# A nanobody against HPr, swap by swap

Our target is the phosphocarrier protein HPr from Planctomycetota: MAENSLTRVVTVNNSQGLHARPAHALVNLTSQYDCDIEIIRDGEAVDGKSILAILTLGAEQGIQLTLRATGRDADDALEALEEQFAKGFGENGDEAQEQESQTSG

Our starting binder is a nanobody: EVQLVESGGGLVQTGGSLRLSCTASGSGLSLDAMGWYRQVPGTQYELVAGITNDGRLYYEDSVKGRFTISRDNAKNTLYLQMNSLKPEDTGMYYCAGVKGRRRHDSWGQGTQVTVSS

In silico complex, binder last:
């Protein structure tokens, strides 16, 4: 029987890492979905719905994490999480995308 | 297996201070992180402050500069110093800890904090 566990690899883009603000936003998001979510760093998994557990990861900017979701909402949860990781949970200043990051040197 | 007991809650006026304590006990005690959650009536639990075994500190935005978390490892005791209290800080405060494999937090029974205007 095929298991509905899904995975995605994401990168921590927050300049101060996955600290309290993005960790709170992450759990606020994961708590909306009917699935089990794990966040894995270097083979060690933490509960993706526990802010306290996520803080133990010590994930600094640039660290890659594997998200694993199992359950009814797994695909939707991973899609939402991937988008939020990409934009740093709103911390990196490009949330509105009104003005691109121009590179005039 | 890990038992957490909170104390120090109570009634205080706006602008006042309280210090919450949480004593951890149990065999094989080694917590990777500890913290304080609160439940404001009508809302979900939120992590107010946390501290990891390697000393990293975390605070919820609305309490930054007013609350200070600290830990006495020799006594297995976690503290939350709460200053400049506001009525919106009213709620049940729970001590929580994470140990070992990636399981759910262990929680205490809670201590009530009520801030009067």
């Amino acid at each position: 029987m095929a298991e509905n566990s899904l995975t995605r690899v994401v990168t921590v883009n927050n300049s101060q890492g996955l600290h309290a603000r993005p960790a709170h936003a992450l759990v606020n998001l994961t708590s909306q979905y009917d699935c089990d979510i794990e966040i894995i760093r270097d083979g060690e998994a933490v509960d993706g719905k526990s802010i306290l557990a996520i803080l133990t990861l010590g994930a600094e900017q640039g660290i890659q994490l594997t998200l694993r979701a199992t359950g009814r909402d797994a695909d939707d949860a991973l899609e939402a999480l991937e988008e939020q990781f990409a934009k740093g949970f709103g911390e990196n200043g490009d949330e509105a995308q009104e003005q691109e990051s121009q590179t005039s040197g | 297996e890990v038992q957490l007991v909170e104390s120090g809650g109570g009634l205080v006026q706006t602008g006042g201070s309280l210090r919450l304590s949480c004593t951890a006990s149990g065999s094989g005690l080694s917590l990777d992180a500890m913290g304080w959650y609160r439940q404001v009536p009508g809302t979900q639990y939120e992590l107010v402050a946390g501290i990891t075994n390697d000393g990293r500190l975390y605070y919820e935005d609305s309490v930054k500069g007013r609350f200070t978390i600290s830990r006495d490892n020799a006594k297995n005791t976690l503290y939350l110093q709460m200053n400049s209290l506001k009525p919106e800080d009213t709620g049940m405060y729970y001590c929580a800890g994470v140990k070992g494999r990636r399981r759910h937090d262990s929680w205490g029974q809670g201590t009530q904090v009520t801030v009067s205007s």

Every structure and binding effect here is predicted by computer; none is measured in a laboratory. Residues are numbered sequentially along each chain, not by an antibody scheme.

The site on HPr includes two helical stretches, one bearing Ala20 and Arg21, the other the greasy side chains of Ile51, Leu52, Ala53 and Leu55. Loops and strands border them. The nanobody approaches with its three binding loops, CDR1 to CDR3, and part of its framework. We compare each mutant with the working design, the best so far.

## 1. Tyr58Asp

We begin in CDR2, where Tyr58 rests against HPr's His19, Ala20 and Leu55. With aspartate there, predicted affinity is higher, and this becomes the working design. Asp58 still packs on Ala20 and Leu55 and adds a hydrogen bond to Ala20's backbone. A short carboxylate probably suits this spot because backbone NH groups at the start of a helix need partners.

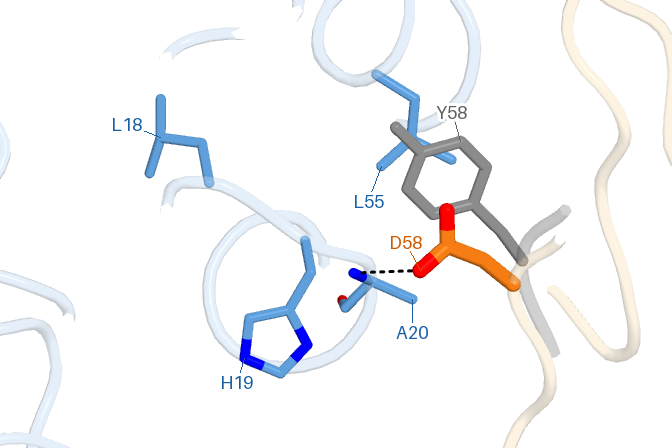
Tyr58Asp beside HPr's His19, Ala20 and Leu55, with the old side chain gray, the new one orange and target residues blue. Dashes in these pictures mark polar contacts in a single prediction; some don't hold up in repeat predictions, and the text doesn't count them.

## 2. Gly97Ser

Gly97, in CDR3, only grazes HPr's Leu52. The mutant ranks about the same, so we keep glycine. Serine grazes Leu52 too, apparently fitting without adding anything.

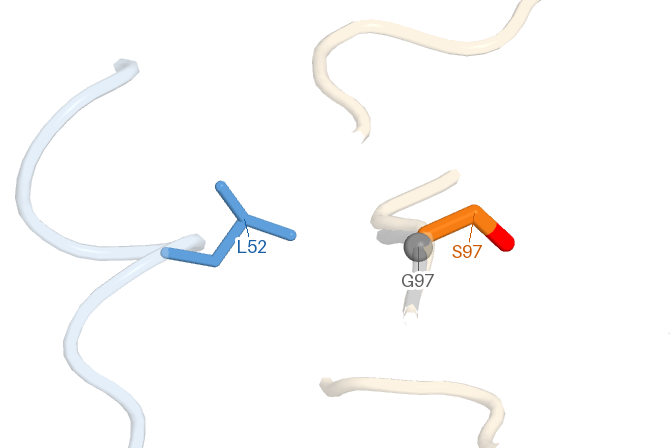
Gly97Ser with HPr's Leu52.

## 3. Gly50Tyr + Arg56His

Both positions are in CDR2: Gly50 brushes HPr's Leu52, and Arg56 hydrogen-bonds to the backbone of its Leu55. This pair ranks far worse. His56 finds no steady partner, while Tyr50 packs on HPr's Ala20 and Leu55, the very residues with which the binder's Asp58 now loses contact. The ring may displace Asp58, though either swap could contribute.

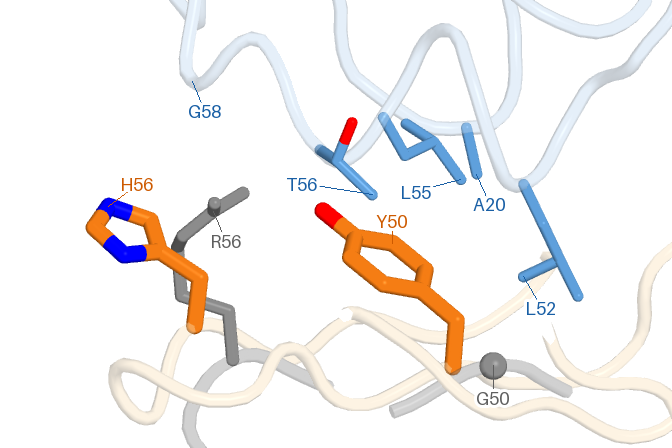
Gly50Tyr + Arg56His near HPr's Ala20, Leu52 and Leu55.

## 4. Asp54Ser

Asp54 sits in CDR2 without a lasting contact to HPr. Predicted affinity is essentially unchanged, and the working design stays. Serine makes no steady contact either, so this side chain seems to lie outside the interface.

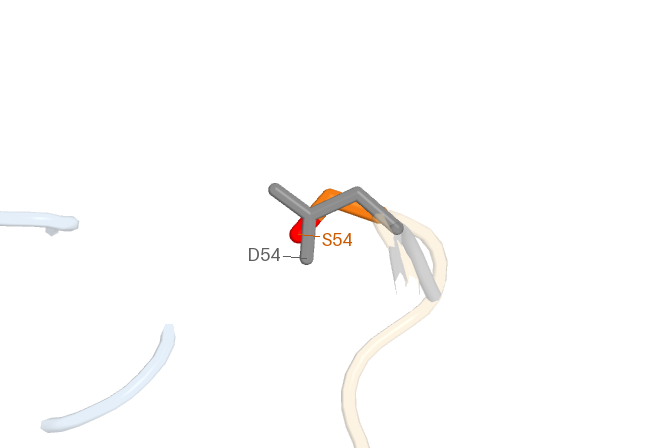
Asp54Ser, with no target residue close enough to draw.

## 5. Thr52Ser + Asp105Asn

CDR2's Thr52 lightly touches HPr's Leu55, and CDR3's Asp105 hydrogen-bonds to HPr's Ser50. Predicted affinity is much lower. Neither replacement holds a contact, and new ones elsewhere, including a salt bridge from the binder's Arg103 to HPr's Asp47, don't compensate. Losing threonine's methyl group, aspartate's charge, or both may be responsible.

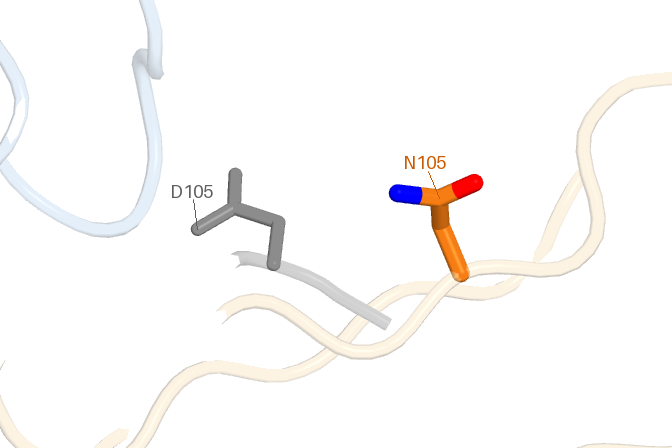
Asp105Asn, with the old binder laid onto the new pose and no target residue near enough to draw.

## 6. Gly35Tyr + Arg102Gly

Gly35, in CDR1, just reaches HPr's Leu52; Arg102, in CDR3, has no regular partner. The mutant ranks far worse, and no reliable binding pose emerges. A ring may not fit where glycine sat, but we can't separate the two swaps.

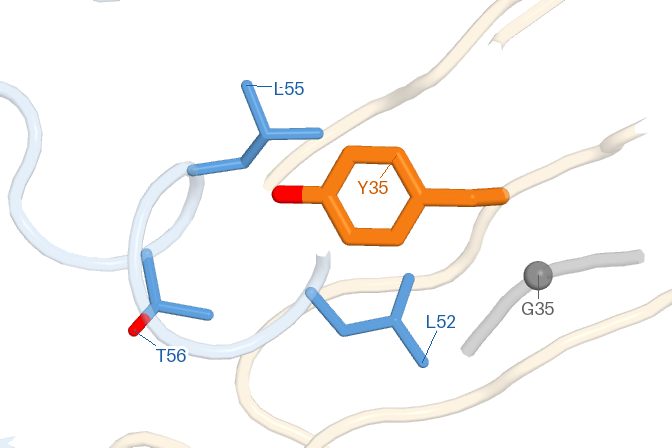
Gly35Tyr near HPr's Leu52, Leu55 and Thr56.

## 7. Gly50Asn

Now we change only Gly50, at the edge of HPr's Leu52. Predicted affinity is far lower, and the binder's placement becomes uncertain. Taken with the tyrosine mutant, this suggests that the position needs to stay tiny.

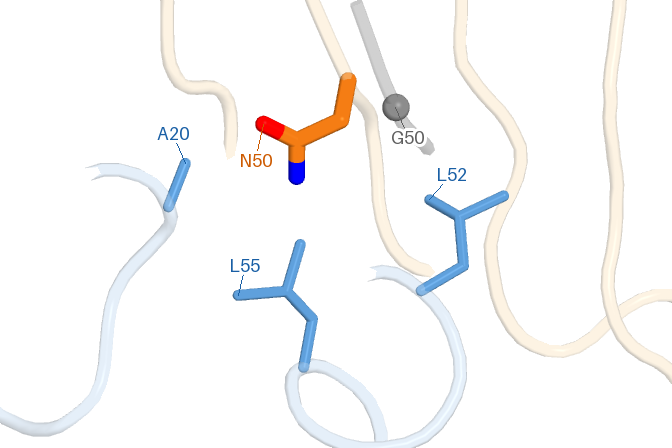
Gly50Asn near HPr's Ala20, Leu52 and Leu55.

## 8. Arg56Met

Arg56, which bonds to the backbone of HPr's Leu55, becomes methionine. The result ranks worse. Met56 has no steady contact, and the binder's Asp58 also slips off Leu55. Methionine offers length but cannot donate a hydrogen bond, so reach and a donor are probably both needed.

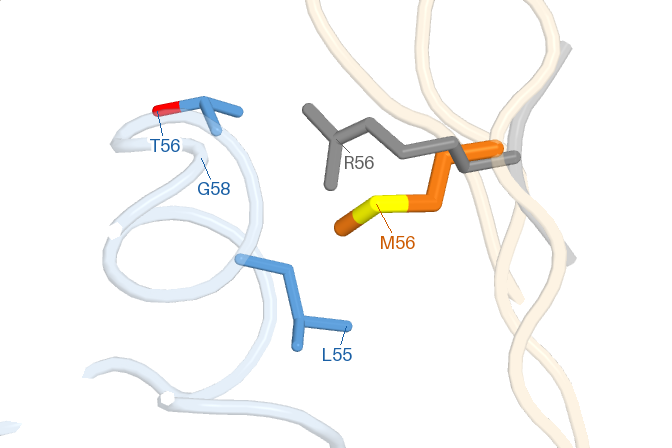
Arg56Met near HPr's Leu55, Thr56 and Gly58.

## 9. Gly35Trp + Arg101Gly

Gly35 skims HPr's Leu52, while CDR3's Arg101 leans on HPr's Glu44. Together the swaps give much lower predicted affinity, with no trustworthy pose. Crowding at position 35 is plausible, though the missing arginine could also matter.

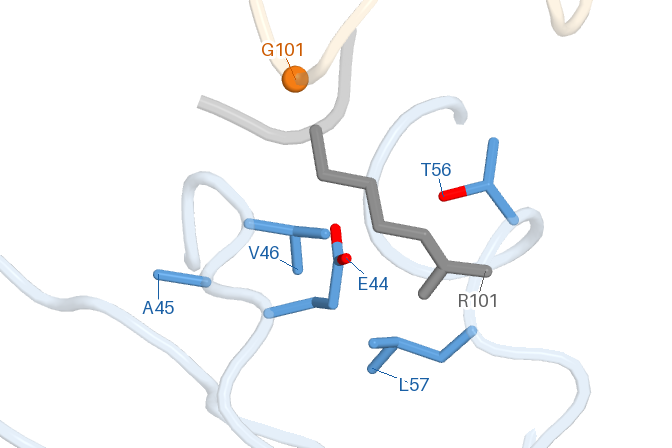
Arg101Gly near HPr's Glu44, Ala45 and Val46, with the mutant laid onto the earlier design's pose.

## 10. Val98Tyr + Lys99Asn

In CDR3, Val98 packs on HPr's Leu52 and Ala53, while Lys99 has no stable contact. This mutant ranks better, and we carry both swaps forward. Tyr98 keeps valine's contacts and extends to HPr's Asp47, packing on it and hydrogen-bonding to its backbone. Asn99 stays unengaged.

Elsewhere, the backbone of the binder's Tyr45 gains a hydrogen bond to HPr's His24, while its Tyr37 loses one to the Leu52 backbone, and its Arg103 nears HPr's similarly charged Arg68. Tyrosine's reach looks helpful, but this pair alone can't prove it.

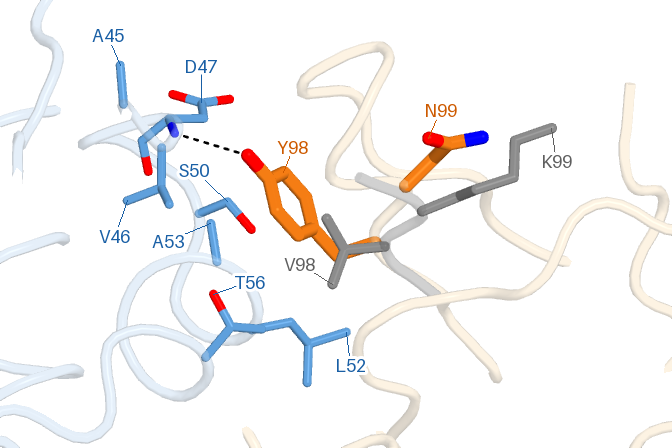
Val98Tyr + Lys99Asn near HPr's Asp47, Leu52 and Ala53.

## 11. Tyr98Val

Next, Tyr98, which spans HPr's Asp47, Leu52 and Ala53, returns to valine while Asn99 stays. Predicted affinity is lower. Valine covers Leu52 and Ala53 but misses Asp47. The binder's Tyr37 regains its hydrogen bond, and its Gln44 forms one with HPr's Asn28, without making up the difference. This isolates tyrosine's benefit, which likely comes from pairing a greasy ring with a polar tip.

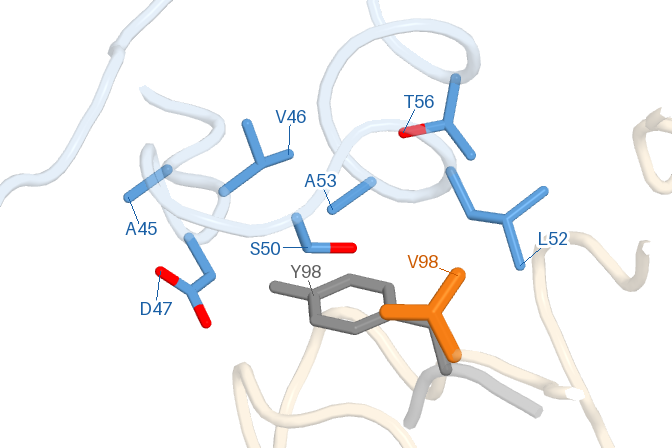
Tyr98Val near HPr's Asp47, Leu52 and Ala53.

## 12. Ala33Leu + Asp58Leu

Ala33, in CDR1, sits against HPr's Leu52. In the working design, Asp58 touches HPr's His19, Ala20 and Leu55 and bonds to Ala20's backbone. The double mutant ranks far worse and has no dependable pose. Leucine might crowd position 33, and its side chain cannot hydrogen-bond at 58; we don't know which matters more.

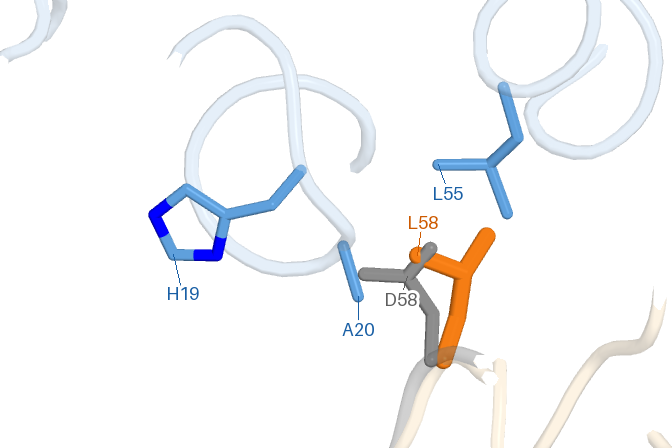
Asp58Leu near HPr's His19, Ala20 and Leu55, with the mutant laid onto the earlier design's pose.

## 13. Tyr98Trp

What about a larger ring in place of Tyr98, which bonds to HPr's Asp47 backbone and covers Leu52 and Ala53? Predicted affinity is far lower. Trp98 packs on HPr's Val46, Ala53 and Thr56, giving up both Asp47 and Leu52. Tyrosine's particular shape and hydroxyl seem to count for more than bulk.

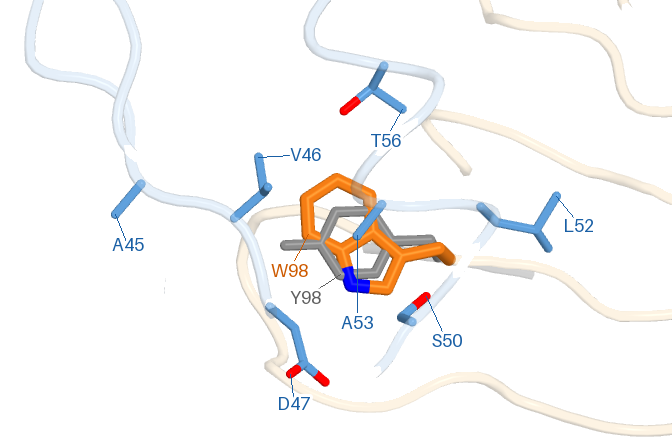
Tyr98Trp near HPr's Val46, Asp47, Leu52, Ala53 and Thr56.

## 14. Tyr59Phe + Arg103Asp

CDR2's Tyr59 grazes HPr's Ala20. CDR3's Arg103 forms a salt bridge with HPr's Glu38 and packs on Ala45, although it lies near HPr's positive Arg68. The pair ranks worse. Phe59 behaves like tyrosine, but Asp103 merely brushes HPr's Asp47, and the binder's Tyr98 loses its backbone hydrogen bond despite new packing on HPr's Thr56. Reversing the charge beside acidic residues is the likelier cause, though it isn't tested alone.

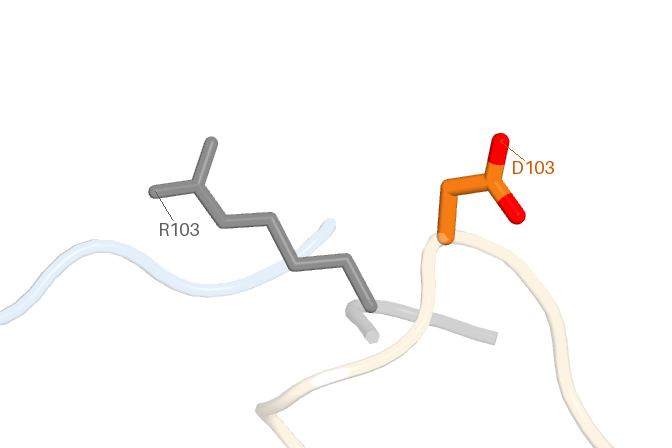
Arg103Asp, with the old binder laid onto the new pose and no target residue within drawing range.

## 15. Gly35Asn

Here Gly35, in slight contact with HPr's Leu52, changes on its own. The mutant ranks far worse, and its pose is unresolved. Even a modest side chain is costly, which fits the tyrosine and tryptophan mutants and suggests there is little room here.

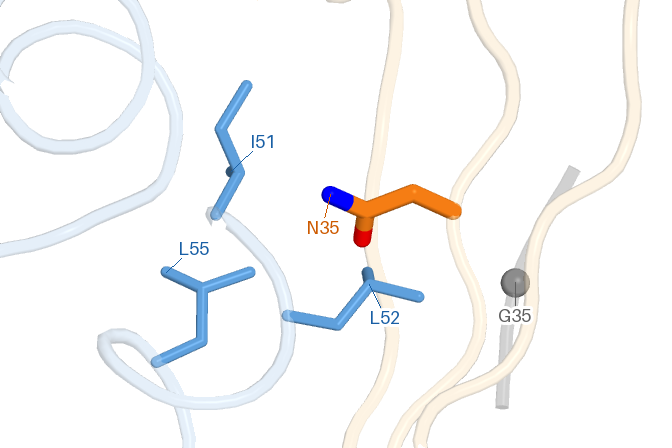
Gly35Asn near HPr's Ile51, Leu52 and Leu55.

## 16. Asp32His + Arg56Ser

CDR1's Asp32 skims HPr's Thr56, and Arg56 bonds to HPr's Leu55 backbone. Predicted affinity is much lower. His32 still skims Thr56, while Ser56 has no steady contact and is probably too short.

CDR3 changes too: Tyr98 loses its hydrogen bond and its packing on HPr's Leu52, and the salt bridge to HPr's Glu38 passes from Arg103 to Arg102. Local contacts don't explain these shifts, and neither swap can be singled out.

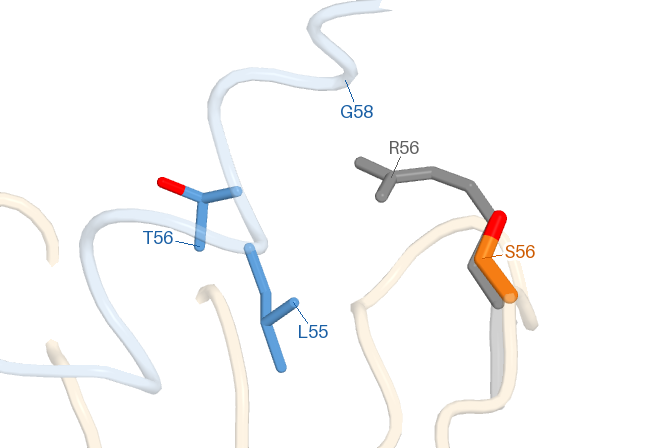
Arg56Ser near HPr's Leu55, Thr56 and Gly58.

## What HPr wants from a binder

The best design carries Tyr58Asp + Val98Tyr + Lys99Asn. It ranks far better than the start, and its interface is predicted with confidence.

Its sequence is: EVQLVESGGGLVQTGGSLRLSCTASGSGLSLDAMGWYRQVPGTQYELVAGITNDGRLDYEDSVKGRFTISRDNAKNTLYLQMNSLKPEDTGMYYCAGYNGRRRHDSWGQGTQVTVSS

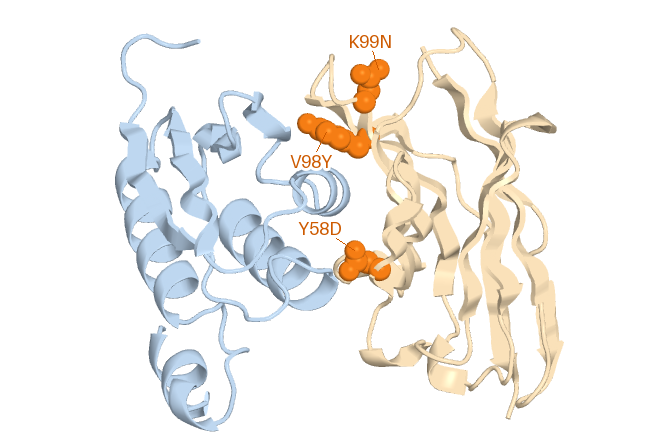
The final complex, with HPr pale blue, the nanobody pale orange and side chains that differ from the start as orange spheres.

The predictions favor a close, nonpolar fit over HPr's Ile51, Leu52 and Leu55, supplied by the binder's Ala33, Tyr37, Leu47 and Thr52. Around that patch, they favor side chains that reach HPr's backbone: a short acceptor, Asp58, for Ala20; a long donor, Arg56, for Leu55; and a hydroxyl-tipped ring, Tyr98, for Asp47.

The modelled rim also pairs the binder's Asp61 with HPr's Arg21, Arg103 with Glu38, Asp105 with Ser50, and the Tyr45 backbone with His24, though none of these is tested in isolation.

Serine at binder position 54 or 97 makes little predicted difference. The predictions argue against enlarging Gly35 or Gly50, replacing Arg56, or trading Tyr98 for valine or tryptophan. On this surface, they favor leaving room for HPr's leucines and placing hydrogen bonds precisely around them.